Designing a minibinder against a LysR family regulatory protein

How can one small protein suit an exposed strand, an aromatic side chain and loops scattered with both kinds of charge? This is the problem posed by a site on a LysR family helix-turn-helix regulatory protein from Actinomycetes. All structures and binding outcomes here come from computation, not measurement.

The target, possibly one domain of the full protein: MAVSDIDTRLLRHFVAVAQELHFGRAAARLFVAQQALSRDVARLERELGVRLFDRTTRRVTLTAPGERLLAHATELLARHDAMLAELRDTTRPLLVDVMHDRSTAQRVLDAARPLAPGAELEARFHGGCDAAVRALLAHRVDVVFGRLSGVRATLPADLTRRPVRLEPLGLMVLDDDPLARHDTIPMALIRGRTIDTSGGNPEAPEWTGLGAELVGEHGGTVAPDHHPGMAAVAAAPPEETAHHIRSTGWPVLAKTDAAPIPGTVVRPLTDPVPLYPWTMAHRDTLRHPGVDALHRALDRLMPAEGWLDPPAGAWLPAIDR

The starting binder, 63 residues long: MDDDERRRRRAWRRRYMRHIAERMRERLEREGGLDSFRYDPEDDSYYLTSGNQRVVVVLSDDD

Structure prediction before any mutation:
Amino acid sequence: MAVSDIDTRLLRHFVAVAQELHFGRAAARLFVAQQALSRDVARLERELGVRLFDRTTRRVTLTAPGERLLAHATELLARHDAMLAELRDTTRPLLVDVMHDRSTAQRVLDAARPLAPGAELEARFHGGCDAAVRALLAHRVDVVFGRLSGVRATLPADLTRRPVRLEPLGLMVLDDDPLARHDTIPMALIRGRTIDTSGGNPEAPEWTGLGAELVGEHGGTVAPDHHPGMAAVAAAPPEETAHHIRSTGWPVLAKTDAAPIPGTVVRPLTDPVPLYPWTMAHRDTLRHPGVDALHRALDRLMPAEGWLDPPAGAWLPAIDR
Amino acid sequence: MDDDERRRRRAWRRRYMRHIAERMRERLEREGGLDSFRYDPEDDSYYLTSGNQRVVVVLSDDD
């Protein structure tokens, strides 16, 4: 049996019902009559030859085929909409997640702007690489940066992935801490210490997982998840960050390019030098002058800065080695 | 994760992302002057512009 084209309107109706798990709410959201929505879902089920919902208990739940279709339909509809937007607006902004201010990703974006002066590049912040990948899957960003190996989200097979930087890590400490007297802090000195490894974002598994592995392998203790309400060190007001470090006594794992915070210093770790591996990713099919500019910016920055030239014996998480 | 933990994580995310928006505002003011800074409740995001730079900070975790 040949598979015919499926009307994307039927897929949108299906997705709305799948998200609401309630035909009445989905119909209201779509501005259609509930009976028409129900008929469209039934038509889709007939065309596919499967049941997508189970209604035997007056509750609406997805069947196993329904769950699989929801994932596929969401991706297909987002790609369809991105295609139409691209054809109708050739000057649309390229949406680039840069993770946090002063990040390696922000440096790449800033270097790319003059290489494509007619292109609009929009910086987006979703709060970490895992969140950015989810936004990429949903077609809400075009380009993401970070430690892709450490995200929880499932990466699509159709991504262009490019190594960008192996960024050295250090400890943020109070400037009157004895550790601050070291130009670099030997890794052995974390033995028996409690280290705050969430230091920027405890909701970023690609970061917290790296930190837990690093600290655990070298005899330290990961600080308790101090709380859901504590602002990430990189994003917190400066006085709040220094106060937090003073009150806990915990050095904070940070990238060595972390923004300066009055009352603190970041000292690189050494022996071994621990590294955060940056990757840039975008869909294989993405066409935009800004993407070309990002790649050209990398062609210049990476060799000029030695971003992929780690010191001998540097440390990476096991999966990144 | 139970519903209470999920609510607490959403509240934390909003605070964290609001701090990100504030840091970007300060940076843009320092580096070239801030042309606009607004919150859009329809997509729960801050929008900042400075010359030809556009910045969006997304507060919602339902993305």
């Amino acid at each position: 049996m040949a598979v015919s084209d499926i009307d994307t309107r039927l897929l949108r109706h299906f997705v709305a019902v799948a998200q609401e798990l309630h035909f009445g709410r989905a119909a209201a959201r779509l501005f259609v009559a509930q009976q028409a929505l129900s008929r469209d879902v039934a038509r889709l089920e007939r065309e596919l030859g499967v049941r997508l919902f189970d209604r035997t208990t007056r509750r609406v739940t997805l069947t196993a085929p329904g769950e699989r279709l929801l994932a596929h339909a969401t991706e297909l509809l987002a790609r369809h909409d991105a295609m139409l937007a691209e054809l109708r607006d050739t000057t649309r902004p390229l949406l680039v997640d840069v993770m946090h201010d002063r990040s390696t990703a922000q440096r790449v974006l800033d270097a790319a702007r003059p290489l494509a002066p007619g292109a609009e590049l929009e910086a987006r912040f979703h709060g970490g690489c895992d969140a950015a990948v989810r936004a990429l899957l949903a077609h809400r960003v075009d380009v993401v940066f970070g430690r892709l190996s450490g995200v929880r989200a499932t990466l699509p097979a159709d991504l262009t992935r490019r190594p960008v930087r192996l960024e050295p890590l250090g400890l943020m400490v109070l400037d009157d801490d004895p550790l601050a007297r070291h130009d670099t802090i030997p890794m052995a000195l974390i033995r028996g210490r409690t280290i705050d490894t969430s230091g920027g974002n405890p909701e970023a598994p690609e970061w917290t997982g790296l930190g837990a592995e690093l600290v655990g392998e070298h005899g330290g203790t990961v600080a308790p998840d101090h709380h859901p309400g504590m602002a990430a060190v990189a994003a917190a007001p400066p006085e709040e960050t220094a106060h937090h470090i003073r009150s806990t006594g915990w050095p904070v794992l940070a990238k060595t390019d972390a923004a300066p915070i009055p009352g603190t210093v970041v000292r690189p770790l050494t022996d071994p030098v621990p590294l955060y591996p940056w990757t840039m990713a975008h869909r294989d099919t993405l066409r935009h002058p800004g993407v070309d500019a990002l790649h050209r910016a990398l062609d210049r920055l990476m060799p000029a800065e030695g971003w992929l030239d780690p010191p001998a014996g540097a440390w990476l998480p096991a999966i990144d080695r | 994760m139970d519903d209470d933990e999920r609510r607490r994580r959403r509240a934390w995310r909003r605070r964290y992302m609001r701090h990100i928006a504030e840091r970007m505002r300060e940076r843009l003011e320092r580096e070239g002057g801030l042309d606009s800074f607004r919150y859009d409740p329809e997509d729960d995001s801050y929008y900042l512009t400075s010359g030809n730079q556009r910045v969006v900070v997304v507060l919602s975790d339902d993305d």

At the start, the binder's third strand pairs with the target's backbone at Ala123 and Phe125, while its first helix lies across Phe125 and nearby loops. Every residue numbered 100 or above belongs to the target. Each candidate is made from, and compared with, the best design so far, called the parent.

1. What happens to affinity with arginine 23 to methionine and glutamine 53 to aspartate? The binder's helical Arg23 forms a salt bridge with target Asp101, and Gln53, on the third strand, rests against Arg113. Predicted affinity holds steady, and the parent stays. Met23 makes no lasting contact, but Asp53 gains a salt bridge to Arg113 and binder Arg27 takes up Asp101. The new charge pairs may offset the lost one.

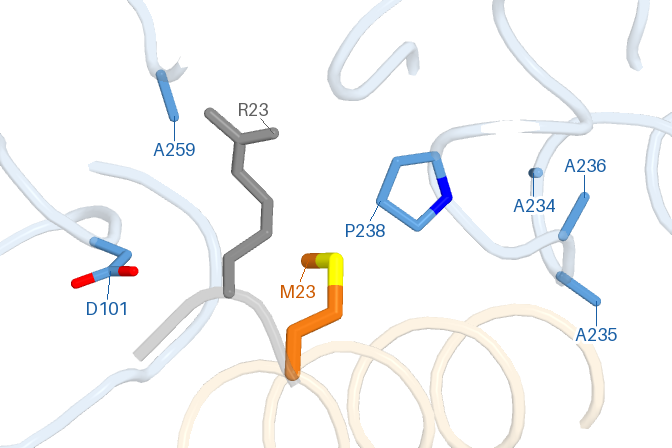
Arginine 23 to methionine, with the old side chain gray, the new one orange, and target residues including Asp101 and Ala234 blue. These views use one predicted model apiece and draw its polar contacts as dashes; the text counts only contacts that most of the models share.

2. Tighter or looser binding after valine 58 to isoleucine? Val58, on the third strand, shares a backbone hydrogen bond with target Phe125 and touches His126. Tighter, by prediction, and this candidate becomes the parent. Ile58 keeps both contacts and also reaches Arg124. Its extra carbon probably extends the packing while preserving the branched shape that suits a strand.

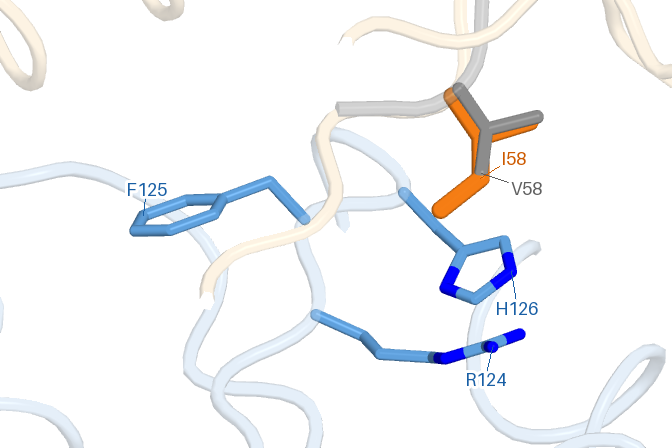
Valine 58 to isoleucine beside target Arg124, Phe125 and His126, with the old binder laid onto the new pose.

3. Do tryptophan 12 to phenylalanine and isoleucine 58 to serine make a better, worse or equivalent binder? In the parent, helical Trp12 touches target Ala231, and Ile58 lies along Arg124, Phe125 and His126. A worse binder is predicted, so neither edit is kept. Phe12 finds several loop residues, including Asn201 and Pro228, but Ser58 loses the packing and backbone hydrogen bond, only grazing Phe125. The weakened strand is the likelier cause, though the edits are not tested apart.

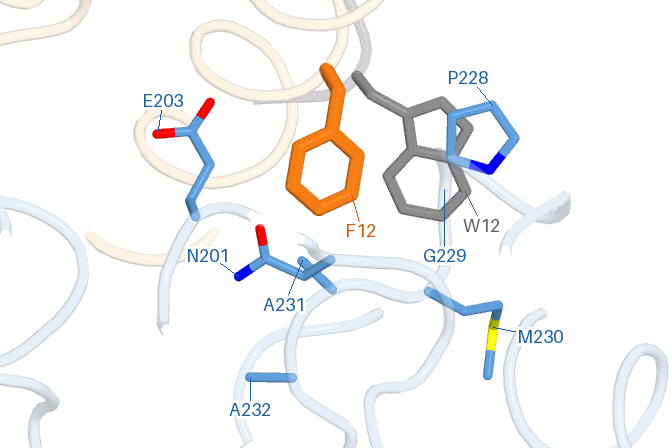
Tryptophan 12 to phenylalanine among target Asn201, Glu203, Pro228 and Ala231.

4. Would tryptophan 12 to alanine with histidine 19 to glycine improve on the parent? These helix residues touch target Ala231 and Ala235, respectively. Yes, a predicted improvement, and both edits carry forward. Ala12 only brushes Gly200 and Gly19 has no stable partner, while binder Ile20 now meets His100. Less bulk may let the helix settle differently, but the contacts do not fully explain the gain or assign it to either edit.

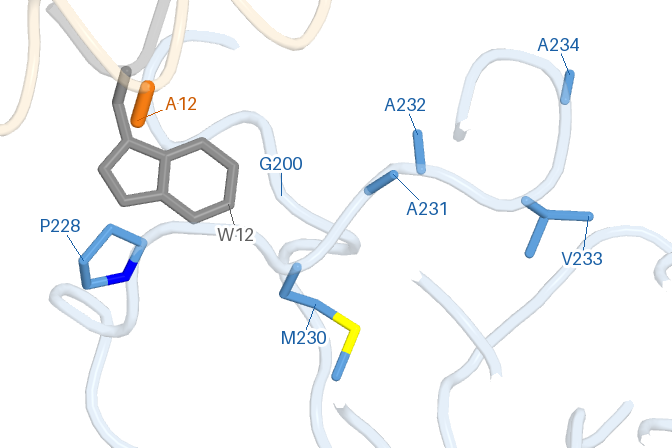
Tryptophan 12 to alanine near target Gly200, Pro228 and Ala231.

5. How does affinity respond to arginine 23 to glutamine and glutamine 53 to tyrosine? Arg23 pairs with target Asp101 and hydrogen-bonds to the Ala234 backbone, while Gln53 touches Arg113. Computed affinity falls, and the parent stands. Gln23 bonds to the backbone of Ala234 and Ala236, and Tyr53 leaves Arg113 for Gln106. Binder Arg27 picks up Asp101 but sits near the similarly charged Arg102. Unlike in candidate 1, position 53 adds no salt bridge, which may leave the losses uncompensated.

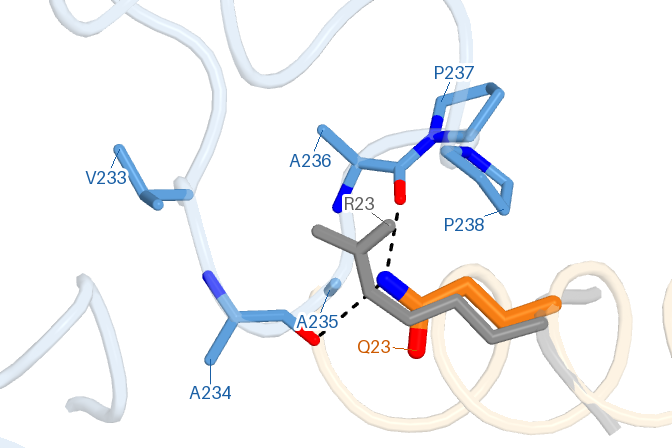
Arginine 23 to glutamine beside target Ala234, Ala235 and Ala236, with the old binder laid onto the new pose.

6. Is binding tighter or looser after tyrosine 16 to phenylalanine and arginine 23 to tyrosine? Helical Tyr16 lies against target Gly200 and Asn201, and Arg23 holds Asp101 and the Ala234 backbone. Much looser, as modelled, and the candidate is dropped. Phe16 keeps the same partners, but Tyr23 turns to Pro238, and binder Ile20 loses His100 and Phe125. A bulky ring at 23 may disturb the helix's fit, although the missing hydroxyl at 16 could also matter.

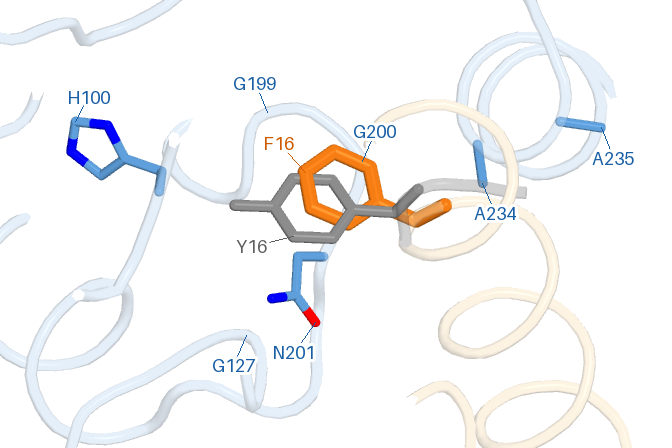
Tyrosine 16 to phenylalanine near target His100, Gly200 and Asn201.

7. Is the binder better, worse or equivalent with methionine 24 to valine? Met24, on the helix, contacts target Asp101 and Phe125. Equivalent in the prediction, so methionine stays. Val24 reaches both partners, suggesting that a long side chain is not required here. Binder Arg27 replaces Arg23 in the salt bridge to Asp101, with no evident net cost.

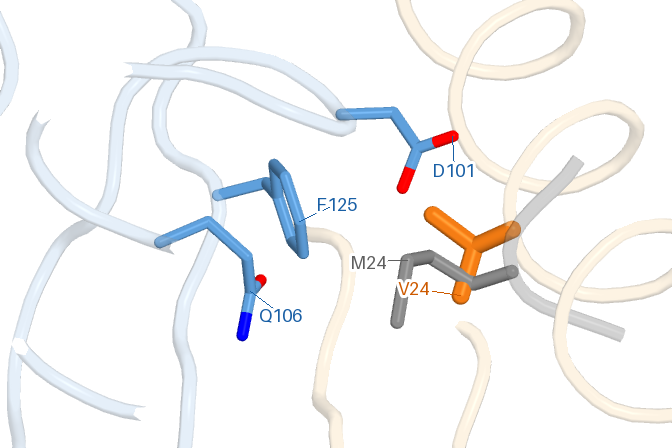
Methionine 24 to valine with target Asp101, Gln106 and Phe125.

8. Would it help to swap the parent for a candidate with methionine 17 to leucine and methionine 24 to glutamate? Helical Met17 covers target Phe125, His126 and Gly127, and Met24 touches Asp101 and Phe125. Yes, an improvement is computed, making this the new parent. Both new residues keep those contacts, and binder Ile20 gains Asp101. Leucine may fill the same space with less flexibility to lose, but Glu24 puts a negative charge beside Asp101, which is normally unfavorable. The contacts do not settle why the pair helps.

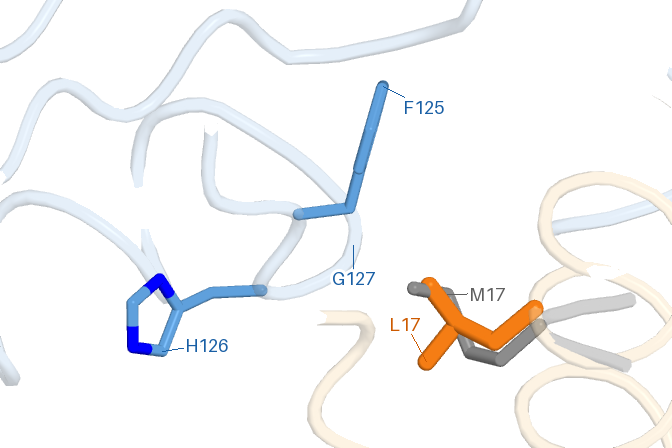
Methionine 17 to leucine beside target Phe125, His126 and Gly127.

9. What happens to affinity with glutamate 5 to methionine and glutamate 24 to aspartate? Glu5, early in the helix, sits near the like charge of target Asp225, and Glu24 lies against Asp101 and Phe125. Predicted affinity falls sharply, and both edits are discarded. Met5 finds no steady partner and Asp24 retains only Phe125, while binder Leu17 loses Phe125 and His126. Aspartate holds its charge close to the backbone and suits helices poorly, so it may unsettle this packing, though its effect is not isolated.

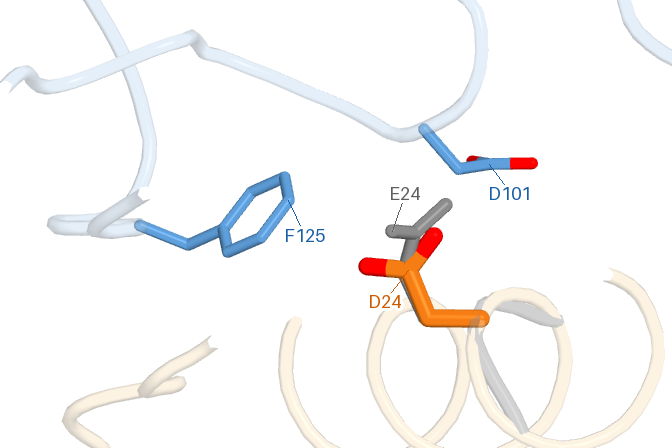
Glutamate 24 to aspartate with target Asp101 and Phe125, the old binder laid onto the new pose.

10. Tighter or looser after glutamate 5 to aspartate? The parent's Glu5 lies close to target Asp225. Neither, really, by prediction, and the parent is retained. Asp5 skims His226, while binder Arg15 gains contacts with Ala231 and Ala235. These exchanges at the edge of the interface seem to count for little.

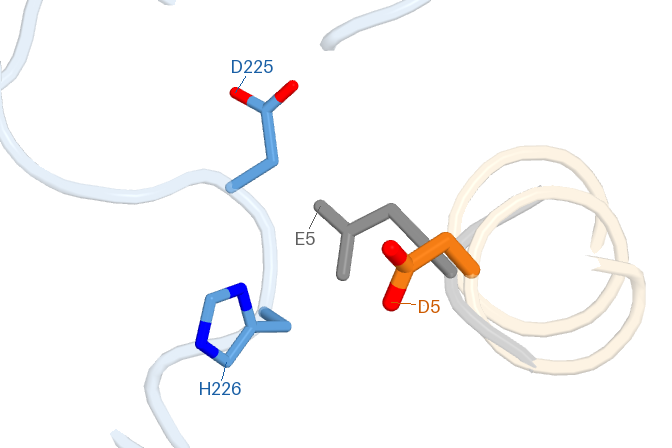
Glutamate 5 to aspartate near target Asp225 and His226.

11. Better, worse or equivalent after arginine 13 to tyrosine and arginine 54 to histidine? Helical Arg13 bonds to the target's His126 backbone and touches Glu203. On the strand, Arg54 forms a salt bridge with Glu120, lies against Glu122 and pairs with the Ala123 backbone. A far worse binder is predicted, and the parent stays. Most of these contacts survive, but His54 offers Glu120 a hydrogen bond in place of the salt bridge, and binder Leu17 loses Phe125 and Gly127. Removing positive charges beside acidic target residues is a plausible cause, with each edit's share unknown.

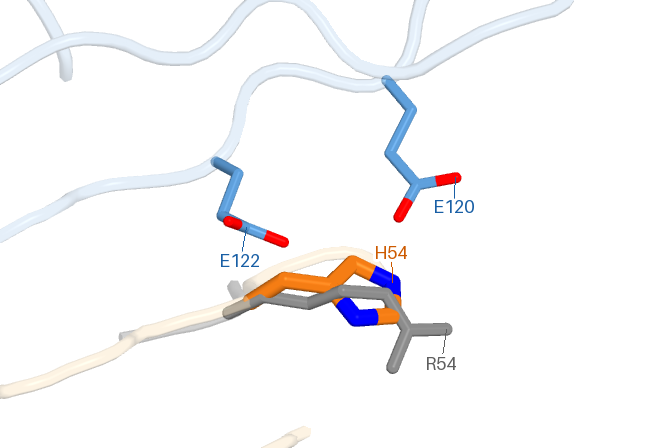
Arginine 54 to histidine beside target Glu120 and Glu122.

12. Would arginine 15 to tyrosine with aspartate 63 to asparagine be an improvement? Helical Arg15 lightly touches target Ala231 and Ala234, and the terminal Asp63 forms a salt bridge and a hydrogen bond with Arg140. No, the modelled change is a lateral one and is not kept. Tyr15 grazes Ala235 and Glu240, and Asn63 gives up Arg140 for a faint contact with Arg134. The terminal salt bridge appears dispensable, perhaps because chain ends are mobile and exposed to water.

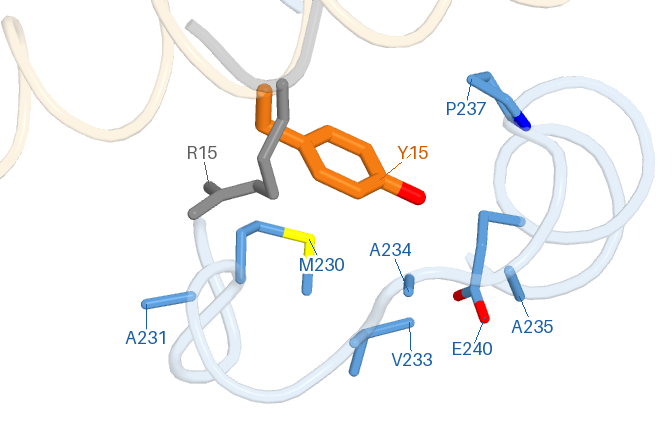
Arginine 15 to tyrosine near target Ala231, Ala234, Ala235 and Glu240.

13. What do glutamate 5 to isoleucine and arginine 8 to methionine do to affinity? Glu5 neighbors target Asp225, and Arg8, a helical turn along, just reaches His226. Expected affinity holds steady, leaving the parent in place. Both new side chains rest on His226, and Met8 also meets Pro228. Extra nonpolar contact at this end of the helix apparently buys little.

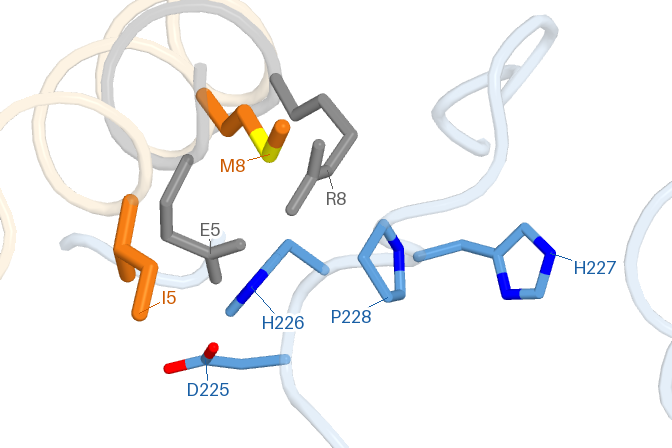
Arginine 8 to methionine and glutamate 5 to isoleucine with target Asp225, His226, His227 and Pro228.

14. Does glutamate 5 to lysine tighten or loosen binding? The edit reverses the binder charge that sits near target Asp225. Neither, according to the computation, so Glu5 remains. Lys5 makes only glancing contact with Asp225 and His226 and forms no salt bridge. The position is probably too loosely engaged for its charge to matter much.

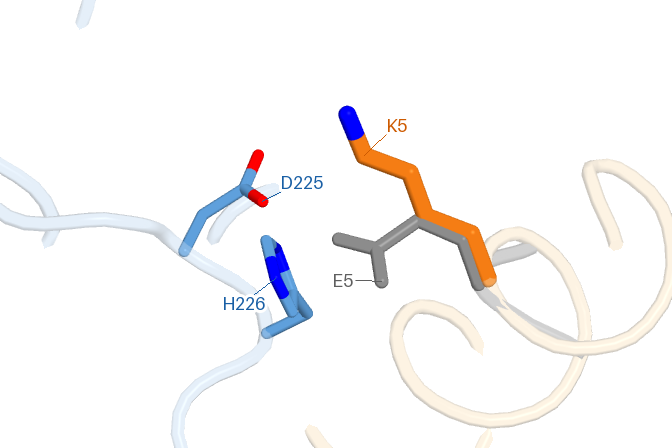
Glutamate 5 to lysine near target Asp225 and His226.

15. Do arginine 15 to lysine and aspartate 63 to glutamate give a better, worse or equivalent binder? Arg15 brushes target Ala231 and Ala234, and Asp63 pairs with Arg140. An equivalent one is predicted, and the parent is unchanged. Lys15 leans on Ala235, and Glu63 loses hold of the target, but binder Asp62 takes over the salt bridge to Arg140. Neighboring acids in the tail seem able to stand in for each other.

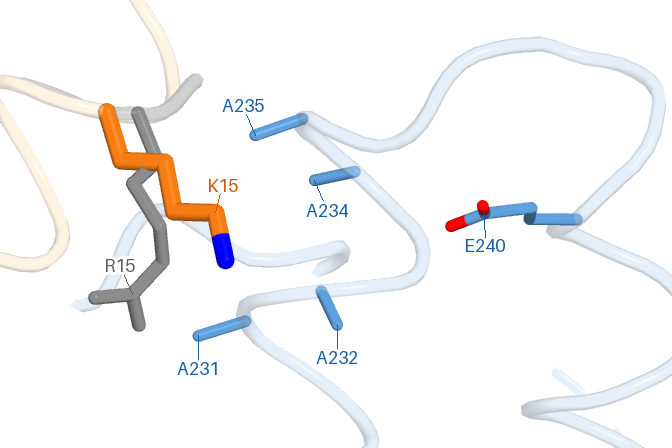
Arginine 15 to lysine near target Ala231, Ala234, Ala235 and Glu240.

The best design overall is candidate 8, which is predicted to bind far better than the start. It carries tryptophan 12 to alanine, methionine 17 to leucine, histidine 19 to glycine, methionine 24 to glutamate and valine 58 to isoleucine.

Its sequence: MDDDERRRRRAARRRYLRGIAERERERLEREGGLDSFRYDPEDDSYYLTSGNQRVVVILSDDD

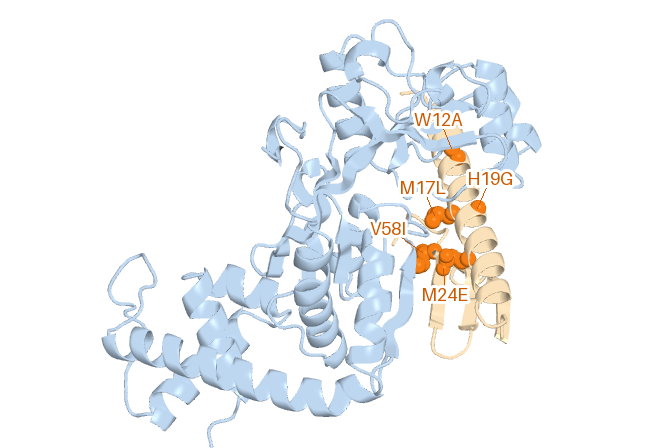
The whole final complex, with the target pale blue, the binder pale orange and the side chains that differ from the start as orange spheres.

What does this target want from a binder? The predictions favor a paired strand and a helix that together surround target Phe125. Binder Arg54, Val56 and Ile58 supply the backbone hydrogen bonds, while Val55, Val57, Leu17 and Ile20 provide nonpolar packing against Phe125. A branched hydrophobic side chain suits position 58, where isoleucine is the only gain traced to a single edit. Around this core, the favored design keeps arginines at 9, 13 and 54 facing target acids, tyrosine at 16 against Gly200 and Asn201, and arginine at 23 near Asp101, although Arg27 can sometimes fill that role. Small residues at 12 and 19 are favored as a pair, as is leucine at 17 with glutamate at 24.

The predictions caution against serine at 58, aspartate at 24, glutamine or tyrosine at 23, and replacing Arg13 and Arg54 together, though each warning comes from a candidate with two edits. Positions 5, 8, 15 and 63 appear to offer little to gain. Above all, the modelled results favor keeping the helix on target Phe125, since every large setback comes with binder Leu17 or Ile20 losing that contact.